Side-chain substitutions in a nanobody against Csm2

The target is the CRISPR system Cms protein Csm2 from Pseudomonadota.

Target sequence: MANHIPGRGTSAPRPNSSNPGYRSSDERARRDDEPNIDTSRIRFGDQIAPTLYSDVAEAAARSIADTSMRDANKATQLRRFYDELVMLQGKVGNSEDRFHAQAPYIQMLKAKVAYAMGRKKVDANFDRLLRHIVDQATDHRSLAQAKLFMEAFMAFYKVHRPQD

Starting nanobody, numbered sequentially along the chain: EVQLVESGGGLVQPGGSLTLSCAASGSTSSIVFTAWYRQAPGKKRELVAGIYRYGVHFYMDSVKGRFTISRDNAKNSVYLQMNSLRAEDTAVYYCAATTREMPSSEEDFQYWGQGTLVTVSS

This is the structural model for those sequences.
């Protein structure tokens, strides 16, 4: 009864109040595996935003760095995923045939991040982010864009979480 | 050291079902991830599905919705339930296991079974 506050309709401020205050007790009662990161600006393909590797990557890095899970999302842990993406992209290069050969291992990144989340090494926001990146990497060109996005992300992440 | 033994292969008609088993023995406590691979005649071996020790699992798109991977910790076994089988599912199926949390190629799997043949033919 007391916690029954609609978070949507006329409560437009709630998206804004998902700010650092973490205000609603209903939102606090939610598990850390309920993601709220906005991945809608992260799009790969034939036309990419001019700010994909700048403002968009930094916004994602800021969102991931702002975690309530004390030991989650350490830069060394996130770098393992970036390093694997770099290796996979290197195996594919600019060959669509090699992309299809590597597609199973590209897709397996989704299981790997879910496993890391279950062990509390990453949070639900990073899980959503990585799944989204993998889902957008549908050919050798978008895989290269995924690698560049994560490269920019990791550079900004060091700024927002320097003490890793 | 770990030994993996597959079983459950056979001949089945299109649309049919089979359950593959992968029984592990030896020092299995170090195994983190177990996968099924398959190799069709004249093709490269390919990853089909995999499962982490604690149940997180993964399927390739070509088998999603038709295949289910599961594990029974008491029997040290991993299973692949294959439904709605098609001719293109015909292959030798291999169980593979690794101590690595982030395998990225076949070379990252230390233990392999001998394979079990699945033939889907009308």
């Amino acid at each position: 009864m007391a916690n029954h506050i609609p978070g949507r309709g006329t409560s437009a401020p709630r998206p804004n109040s998902s700010n650092p205050g973490y205000r609603s007790s209903d939102e606090r009662a939610r598990r850390d595996d309920e993601p709220n990161i906005d991945t809608s600006r992260i799009r790969f393909g034939d036309q990419i935003a001019p700010t994909l590797y700048s403002d968009v990557a930094e916004a994602a890095a800021r969102s991931i760095a702002d975690t309530s899970m004390r030991d989650a999302n350490k830069a060394t842990q996130l770098r393992r995923f970036y390093d694997e993406l770099v290796m996979l992209q290197g195996k594919v290069g600019n060959s669509e045939d090699r992309f299809h050969a590597q597609a199973p291992y590209i897709q397996m990144l989704k299981a790997k991040v879910a496993y890391a989340m279950g062990r509390k090494k990453v949070d639900a926001n990073f899980d959503r982010l990585l799944r989204h990146i993998v889902d957008q990497a549908t050919d050798h060109r978008s895989l290269a864009q995924a690698k560049l996005f994560m490269e920019a992300f990791m550079a900004f992440y060091k700024v927002h979480r320097p003490q890793d | 050291e770990v030994q993996l033994v597959e079983s459950g292969g056979g001949l089945v008609q299109p649309g049919g079902s089979l359950t593959l088993s992968c029984a592990a023995s030896g020092s299995t406590s170090s195994i983190v991830f177990t996968a099924w691979y398959r190799q069709a005649p004249g093709k490269k071996r390919e990853l089909v599905a995999g499962i982490y020790r604690y149940g997180v699992h993964f399927y390739m798109d070509s088998v999603k919705g038709r295949f289910t991977i599961s594990r029974d910790n008491a029997k040290n076994s991993v299973y692949l339930q294959m439904n709605s089988l098609r001719a293109e599912d015909t292959a030798v199926y291999y169980c593979a296991a690794t101590t690595r949390e982030m395998p990225s190629s076949e070379e990252d799997f230390q233990y392999w079974g001998q394979g079990t043949l699945v033939t889907v033919s009308s």

All structures and outcomes here come from computational predictions assessed at the binding interface, not from measurements.

Round 1 makes P103G in the nanobody's CDR3, and it is expected to hurt relative to the starting design. The proline's backbone hydrogen-bonds to target K112, whereas the glycine variant cannot be placed reliably on the target. Proline restricts a backbone and glycine frees it, so the loop may lose a useful shape. The starting design remains the current lead.

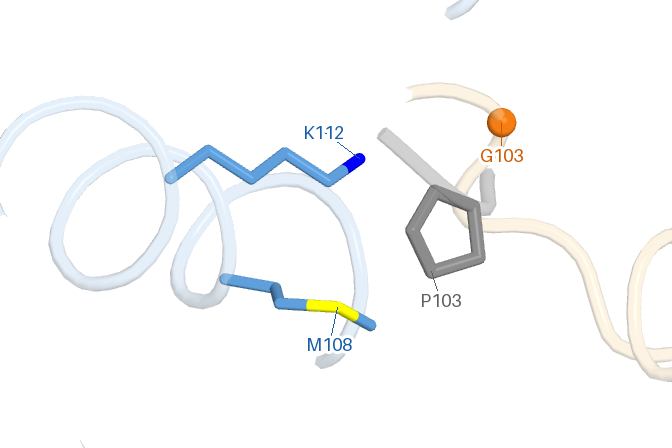
P103G is shown by target M108 and K112, with the variant laid onto the earlier design's pose, the old side chain in gray, the new in orange and target residues in blue. Throughout, dashed lines are the polar contacts of just the one model drawn; some don't hold up in repeat predictions, and the text doesn't count them.

Round 2 brings Y54N to CDR2 and is expected to help greatly. Tyrosine and asparagine both rest against target Y115, and binder P103 gains contact with target M108. The smaller side chain may let the loops settle better, though the contacts hardly explain so large an effect. Y54N is carried forward in the current lead.

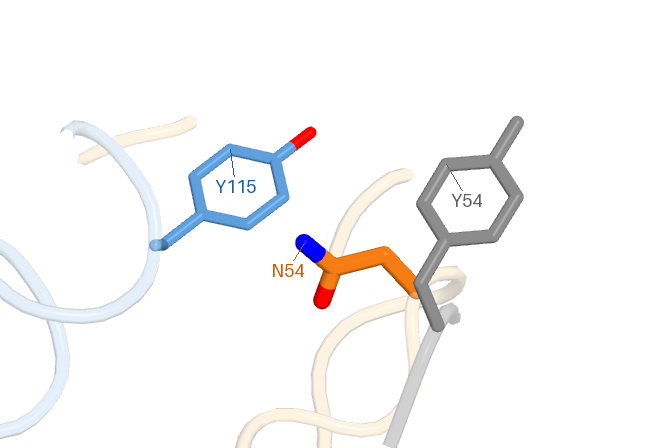
Y54N is shown beside target Y115.

In round 3, F58A in CDR2 is expected to hurt. The phenylalanine lies against target M108 and A111, while alanine only grazes A111. Binder L47 picks up contact with M108 as binder P103 loses it, and binder K64 comes near the similarly charged target K110. Losing the ring's nonpolar surface is a likely cost.

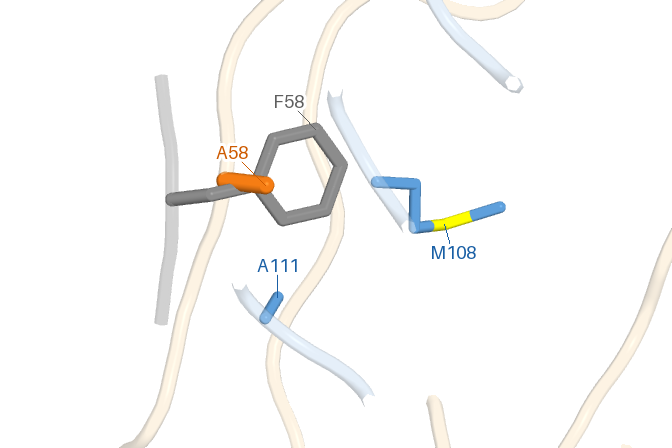
F58A is shown with target M108 and A111.

Round 4 tries S105F in CDR3, which is expected to hurt. Serine brushes target K91 and Y105, and phenylalanine makes fuller contact, with target M87 and K91. These contacts do not explain the setback, but they show that touching more of the target need not improve a design.

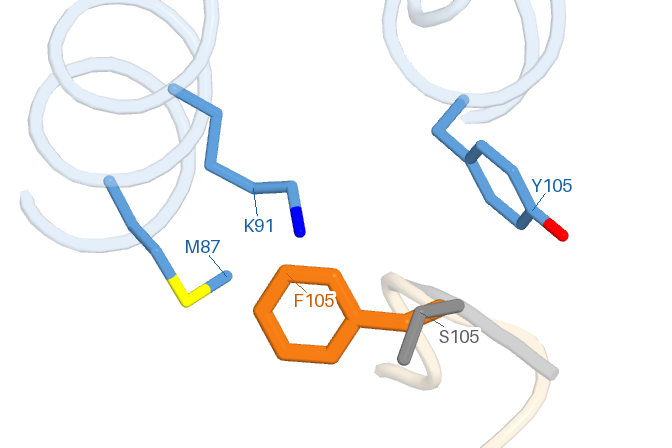
S105F appears among target M87, K91 and Y105.

Y52E, the CDR2 substitution of round 5, is expected to hurt badly. The tyrosine sits against target A111, K112 and Y115, and with glutamate no dependable bound arrangement emerges. A nearby lysine might seem to invite an acid, but lysine also has a long hydrocarbon stem, and this patch probably suits a broad ring better.

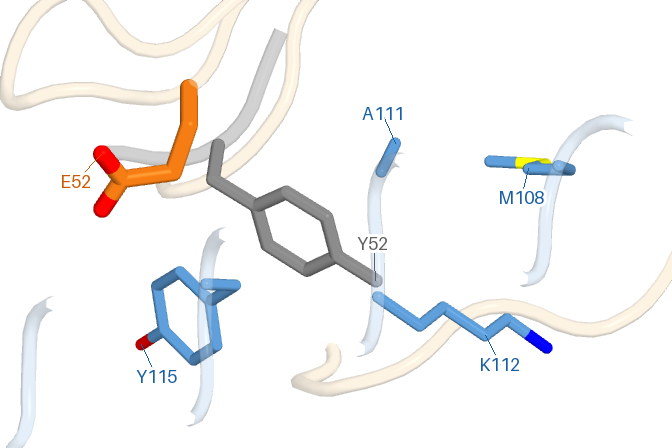
Y52E is drawn with target M108, A111, K112 and Y115.

Round 6 puts Y52V at the same position and is expected to hurt. Of the tyrosine's partners, valine keeps only target Y115. Elsewhere, binder F33 and P103 reach target K112 and binder R53 hydrogen-bonds to Y115, while binder V56 loses Y115 and binder M60 loses target P104. Valine seems too short to span the patch, and the rearrangement does not make up for it.

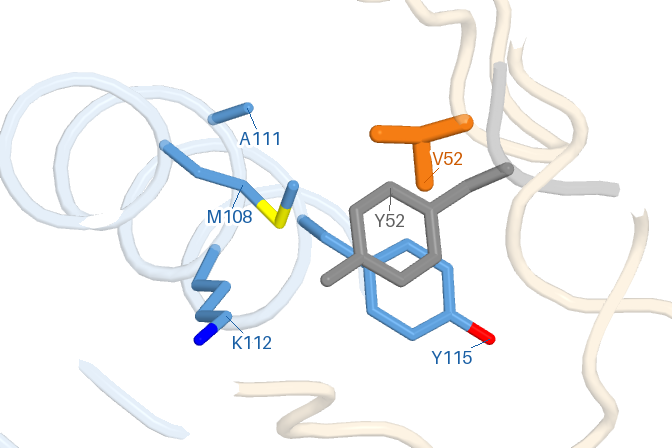
Y52V is seen next to target M108, A111, K112 and Y115.

In round 7, V56F in CDR2 is expected to hurt severely. In the current lead, valine nestles against target A111, A114 and Y115, but the phenylalanine variant has no trustworthy placement. Small alanines let a binder approach a helix closely, which may leave little room for a ring.

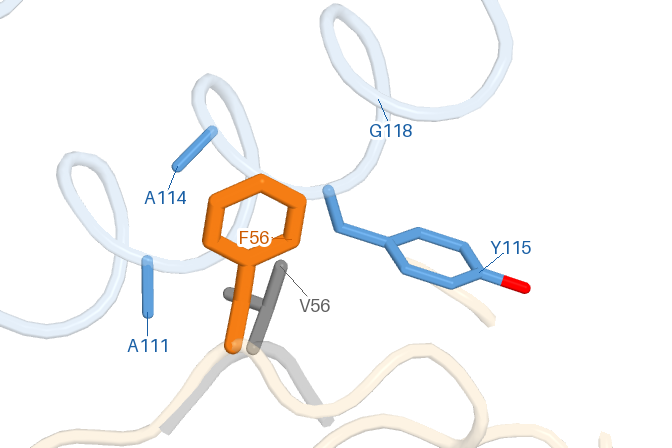
V56F is shown near target A111, A114, Y115 and G118.

Round 8, V56Y, is also expected to hurt a great deal. Tyrosine still meets target A114 and Y115 but gives up the valine's contact with A111. Both aromatic replacements fare poorly, suggesting that this position needs a compact side chain.

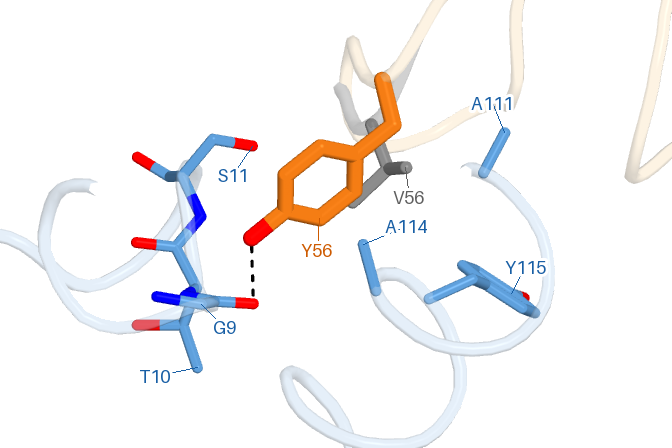
V56Y appears with target A111, A114 and Y115, along with G9, T10 and S11.

Round 9 makes Y52M, a substitution expected to hurt greatly. Where tyrosine covers target A111, K112 and Y115, methionine leaves the complex too uncertain to read. Taken with glutamate and valine, this suggests that the position depends on tyrosine's flat, rigid shape and that nonpolar character alone is insufficient.

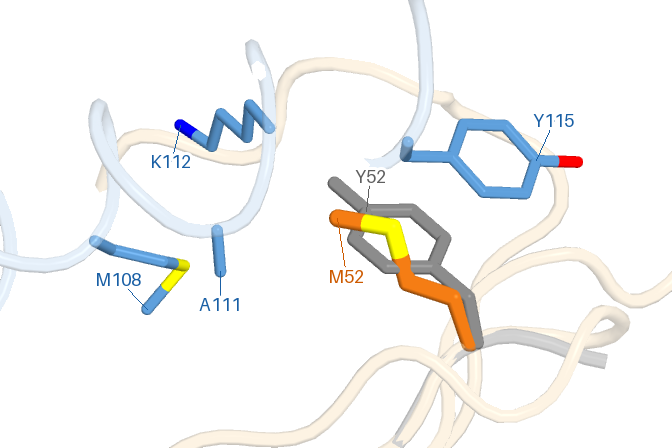
Y52M is pictured with target M108, A111, K112 and Y115.

In round 10, E101Q in CDR3 is expected to hurt. Glutamate forms salt bridges with target R80 and R119 and leans on target Y115. Glutamine keeps the same partners, but the salt bridges become hydrogen bonds. Because the side chains are nearly identical in shape, the comparison points to the value of the negative charge.

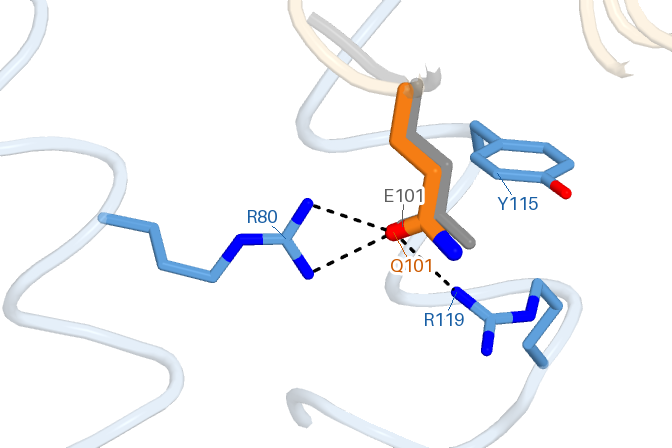
E101Q is shown with target R80, Y115 and R119.

Round 11 introduces S105E, which is expected to hurt considerably. The serine's faint contact with target K91 and Y105 gives way to a salt bridge with K91, while binder V56 loses contact with target Y115. The contacts leave the size of the penalty unexplained, although an exposed salt bridge often gains little because both charges are already well hydrated.

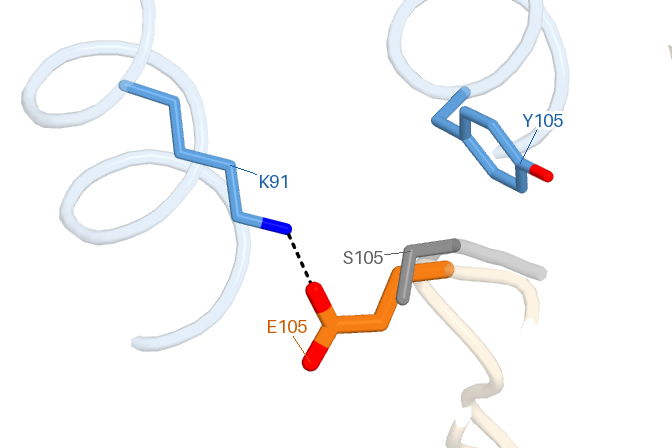
S105E is drawn beside target K91 and Y105.

S104D in CDR3, tried in round 12, is expected to hurt. In the current lead, this serine hydrogen-bonds to target E84. Aspartate touches target E84 and M87 and forms a salt bridge with target K91, but it brings its negative charge close to that of E84, and binder M102 loses its E84 contact. Repulsion and the lost hydrogen bond plausibly outweigh the new pairing.

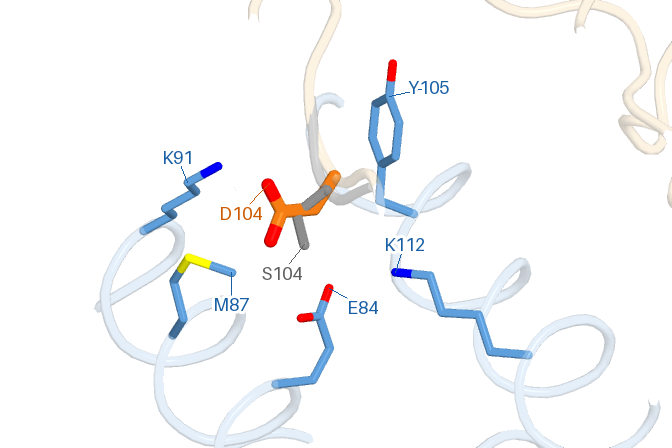
S104D appears among target E84, M87, K91, Y105 and K112.

Round 13 makes P103W and is expected to hurt. Tryptophan preserves the proline's contact with target M108 and its backbone hydrogen bond to target K112, and adds packing against target Y105 and K112. Binder S104 also gains a hydrogen bond to target K91. Nothing in these gains explains the outcome, but as with glycine, the loop may miss proline's stiffness.

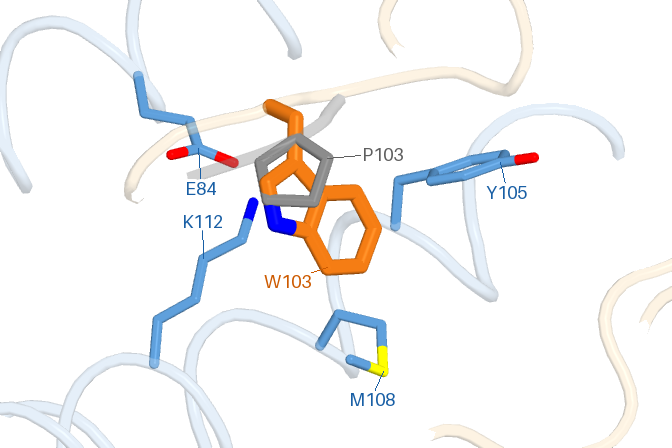
P103W is shown with target E84, Y105, M108 and K112.

In round 14, S104W is expected to hurt badly. Serine offers a small hydroxyl to target E84, whereas the tryptophan variant finds no convincing position on the target. The large ring is probably more than this site can accommodate.

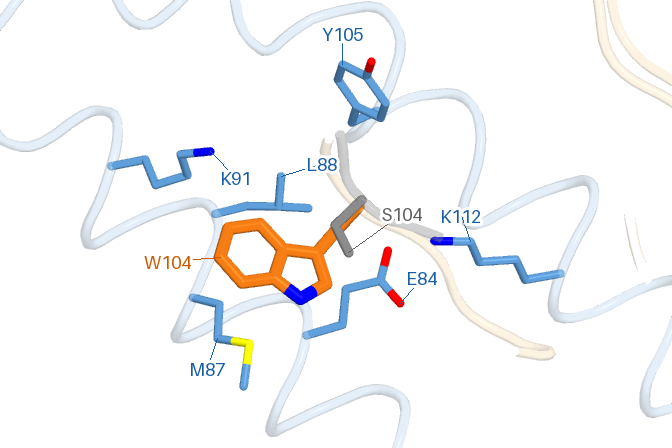
S104W is pictured with target E84, M87, L88, K91, Y105 and K112.

Round 15 tries S104T, and it too is expected to hurt greatly. Threonine rests against target E84 and M87 but lacks the serine's hydrogen bond to E84. Its extra methyl group may crowd the site or turn the hydroxyl away. Every replacement tried here is larger than serine, so a tight fit is a reasonable reading.

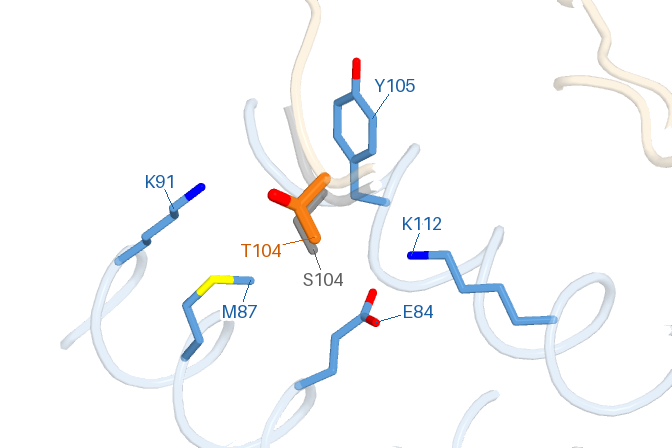
S104T is seen near target E84, M87, K91, Y105 and K112.

E101Y, in round 16, is expected to hurt. Tyrosine maintains contact with target Y115 but forfeits the salt bridges to target R80 and R119. As with glutamine, a neutral side chain seems a poorer match for these arginines.

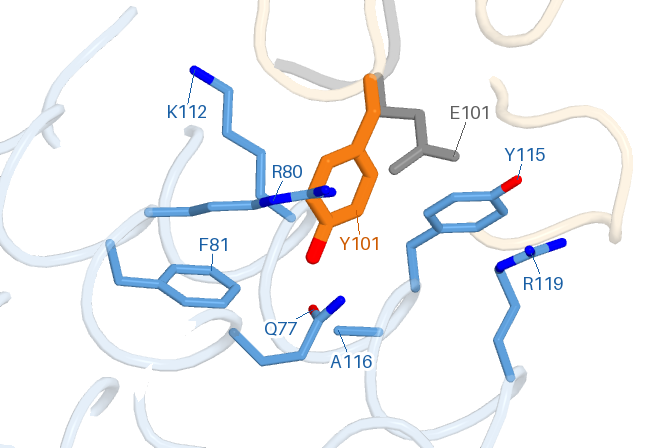
E101Y is shown with nearby target residues, including R80, Y115 and R119.

Round 17 places V32F in CDR1, where it is expected to hurt. Valine touches target Y115, while phenylalanine makes no lasting contact with the target. The larger side chain may have to turn away from a space that valine fits.

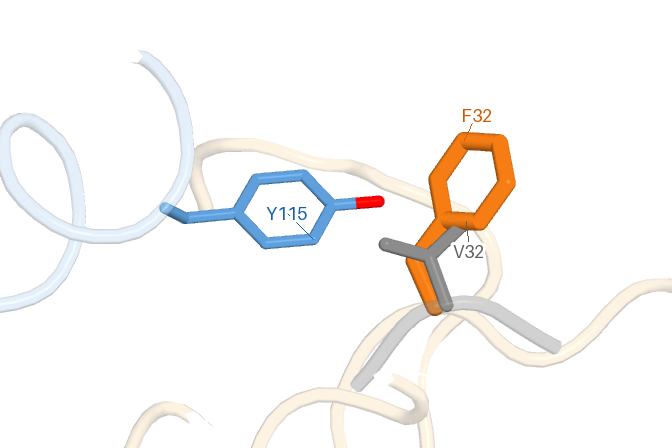
V32F is drawn with target Y115.

In round 18, H57T in CDR2 is expected to help. Histidine has no consistent target contact, and threonine only skims target A111. Its neighbor F58 gains target P104 and loses A111, while binder V56 loses target Y115 and binder M60 loses P104. The benefit may be indirect, since threonine favors an extended backbone and could reposition adjacent residues, but the contacts do not settle this. H57T joins the current lead.

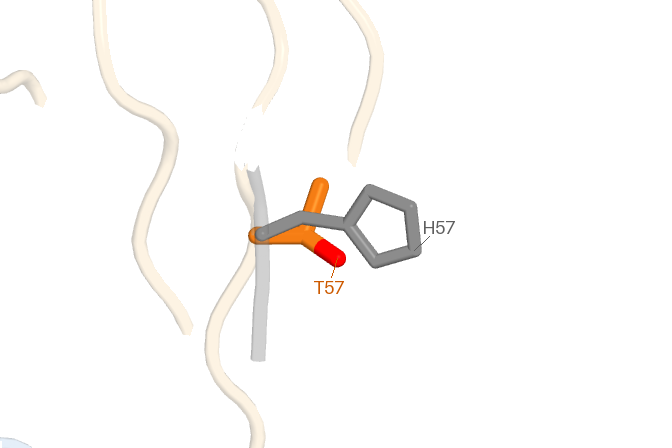
H57T is shown with no target residue close enough to be drawn.

The best design overall is Y54N+H57T. Together, these substitutions are expected to help greatly relative to the start, and the interface is predicted with moderate confidence.

Final sequence: EVQLVESGGGLVQPGGSLTLSCAASGSTSSIVFTAWYRQAPGKKRELVAGIYRNGVTFYMDSVKGRFTISRDNAKNSVYLQMNSLRAEDTAVYYCAATTREMPSSEEDFQYWGQGTLVTVSS

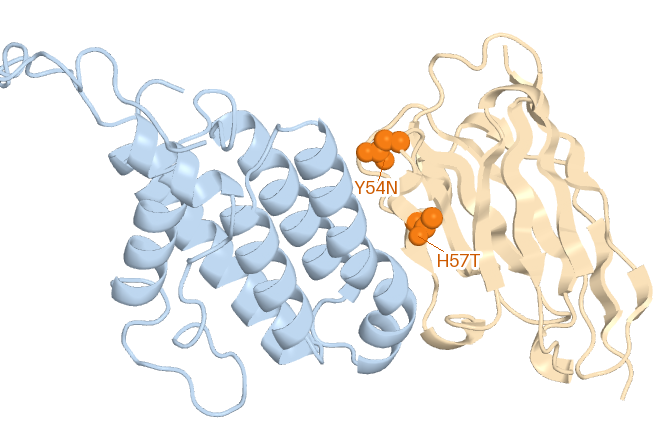
The whole final complex is shown with the target in pale blue, the binder in pale orange and the side chains of Y54N+H57T as orange spheres.

The predictions favor a binder that covers the helical target surface from P104 to Y115 with side chains of closely matched size. In CDR2, that means aromatic rings at Y52, against target A111, K112 and Y115, and at F58, against target P104, Q107 and M108, with a compact V56 facing target A111 and A114. Asparagine is preferred to tyrosine at binder position 54, and threonine to histidine at 57. Binder V32 and R53 also engage target Y115, binder F33 meets target M108, and framework residues Y37 and L47 meet target Y105, though of these only V32 is varied.

In CDR3, the predictions favor a negative charge at E101 for target R80 and R119, a rigid proline at 103 and small serines at 104 and 105. In the final model, binder S104 lies against target M87 with a backbone hydrogen bond to K91, and the unvaried binder M102 contacts target R80, F81, E84 and K112. The changes to avoid are removing the rings at binder positions 52 and 58, neutralizing 101, replacing the proline at 103, adding bulk at 32, 56, 104 or 105, and placing an acid at 104 or 105, even when it pairs with target K91.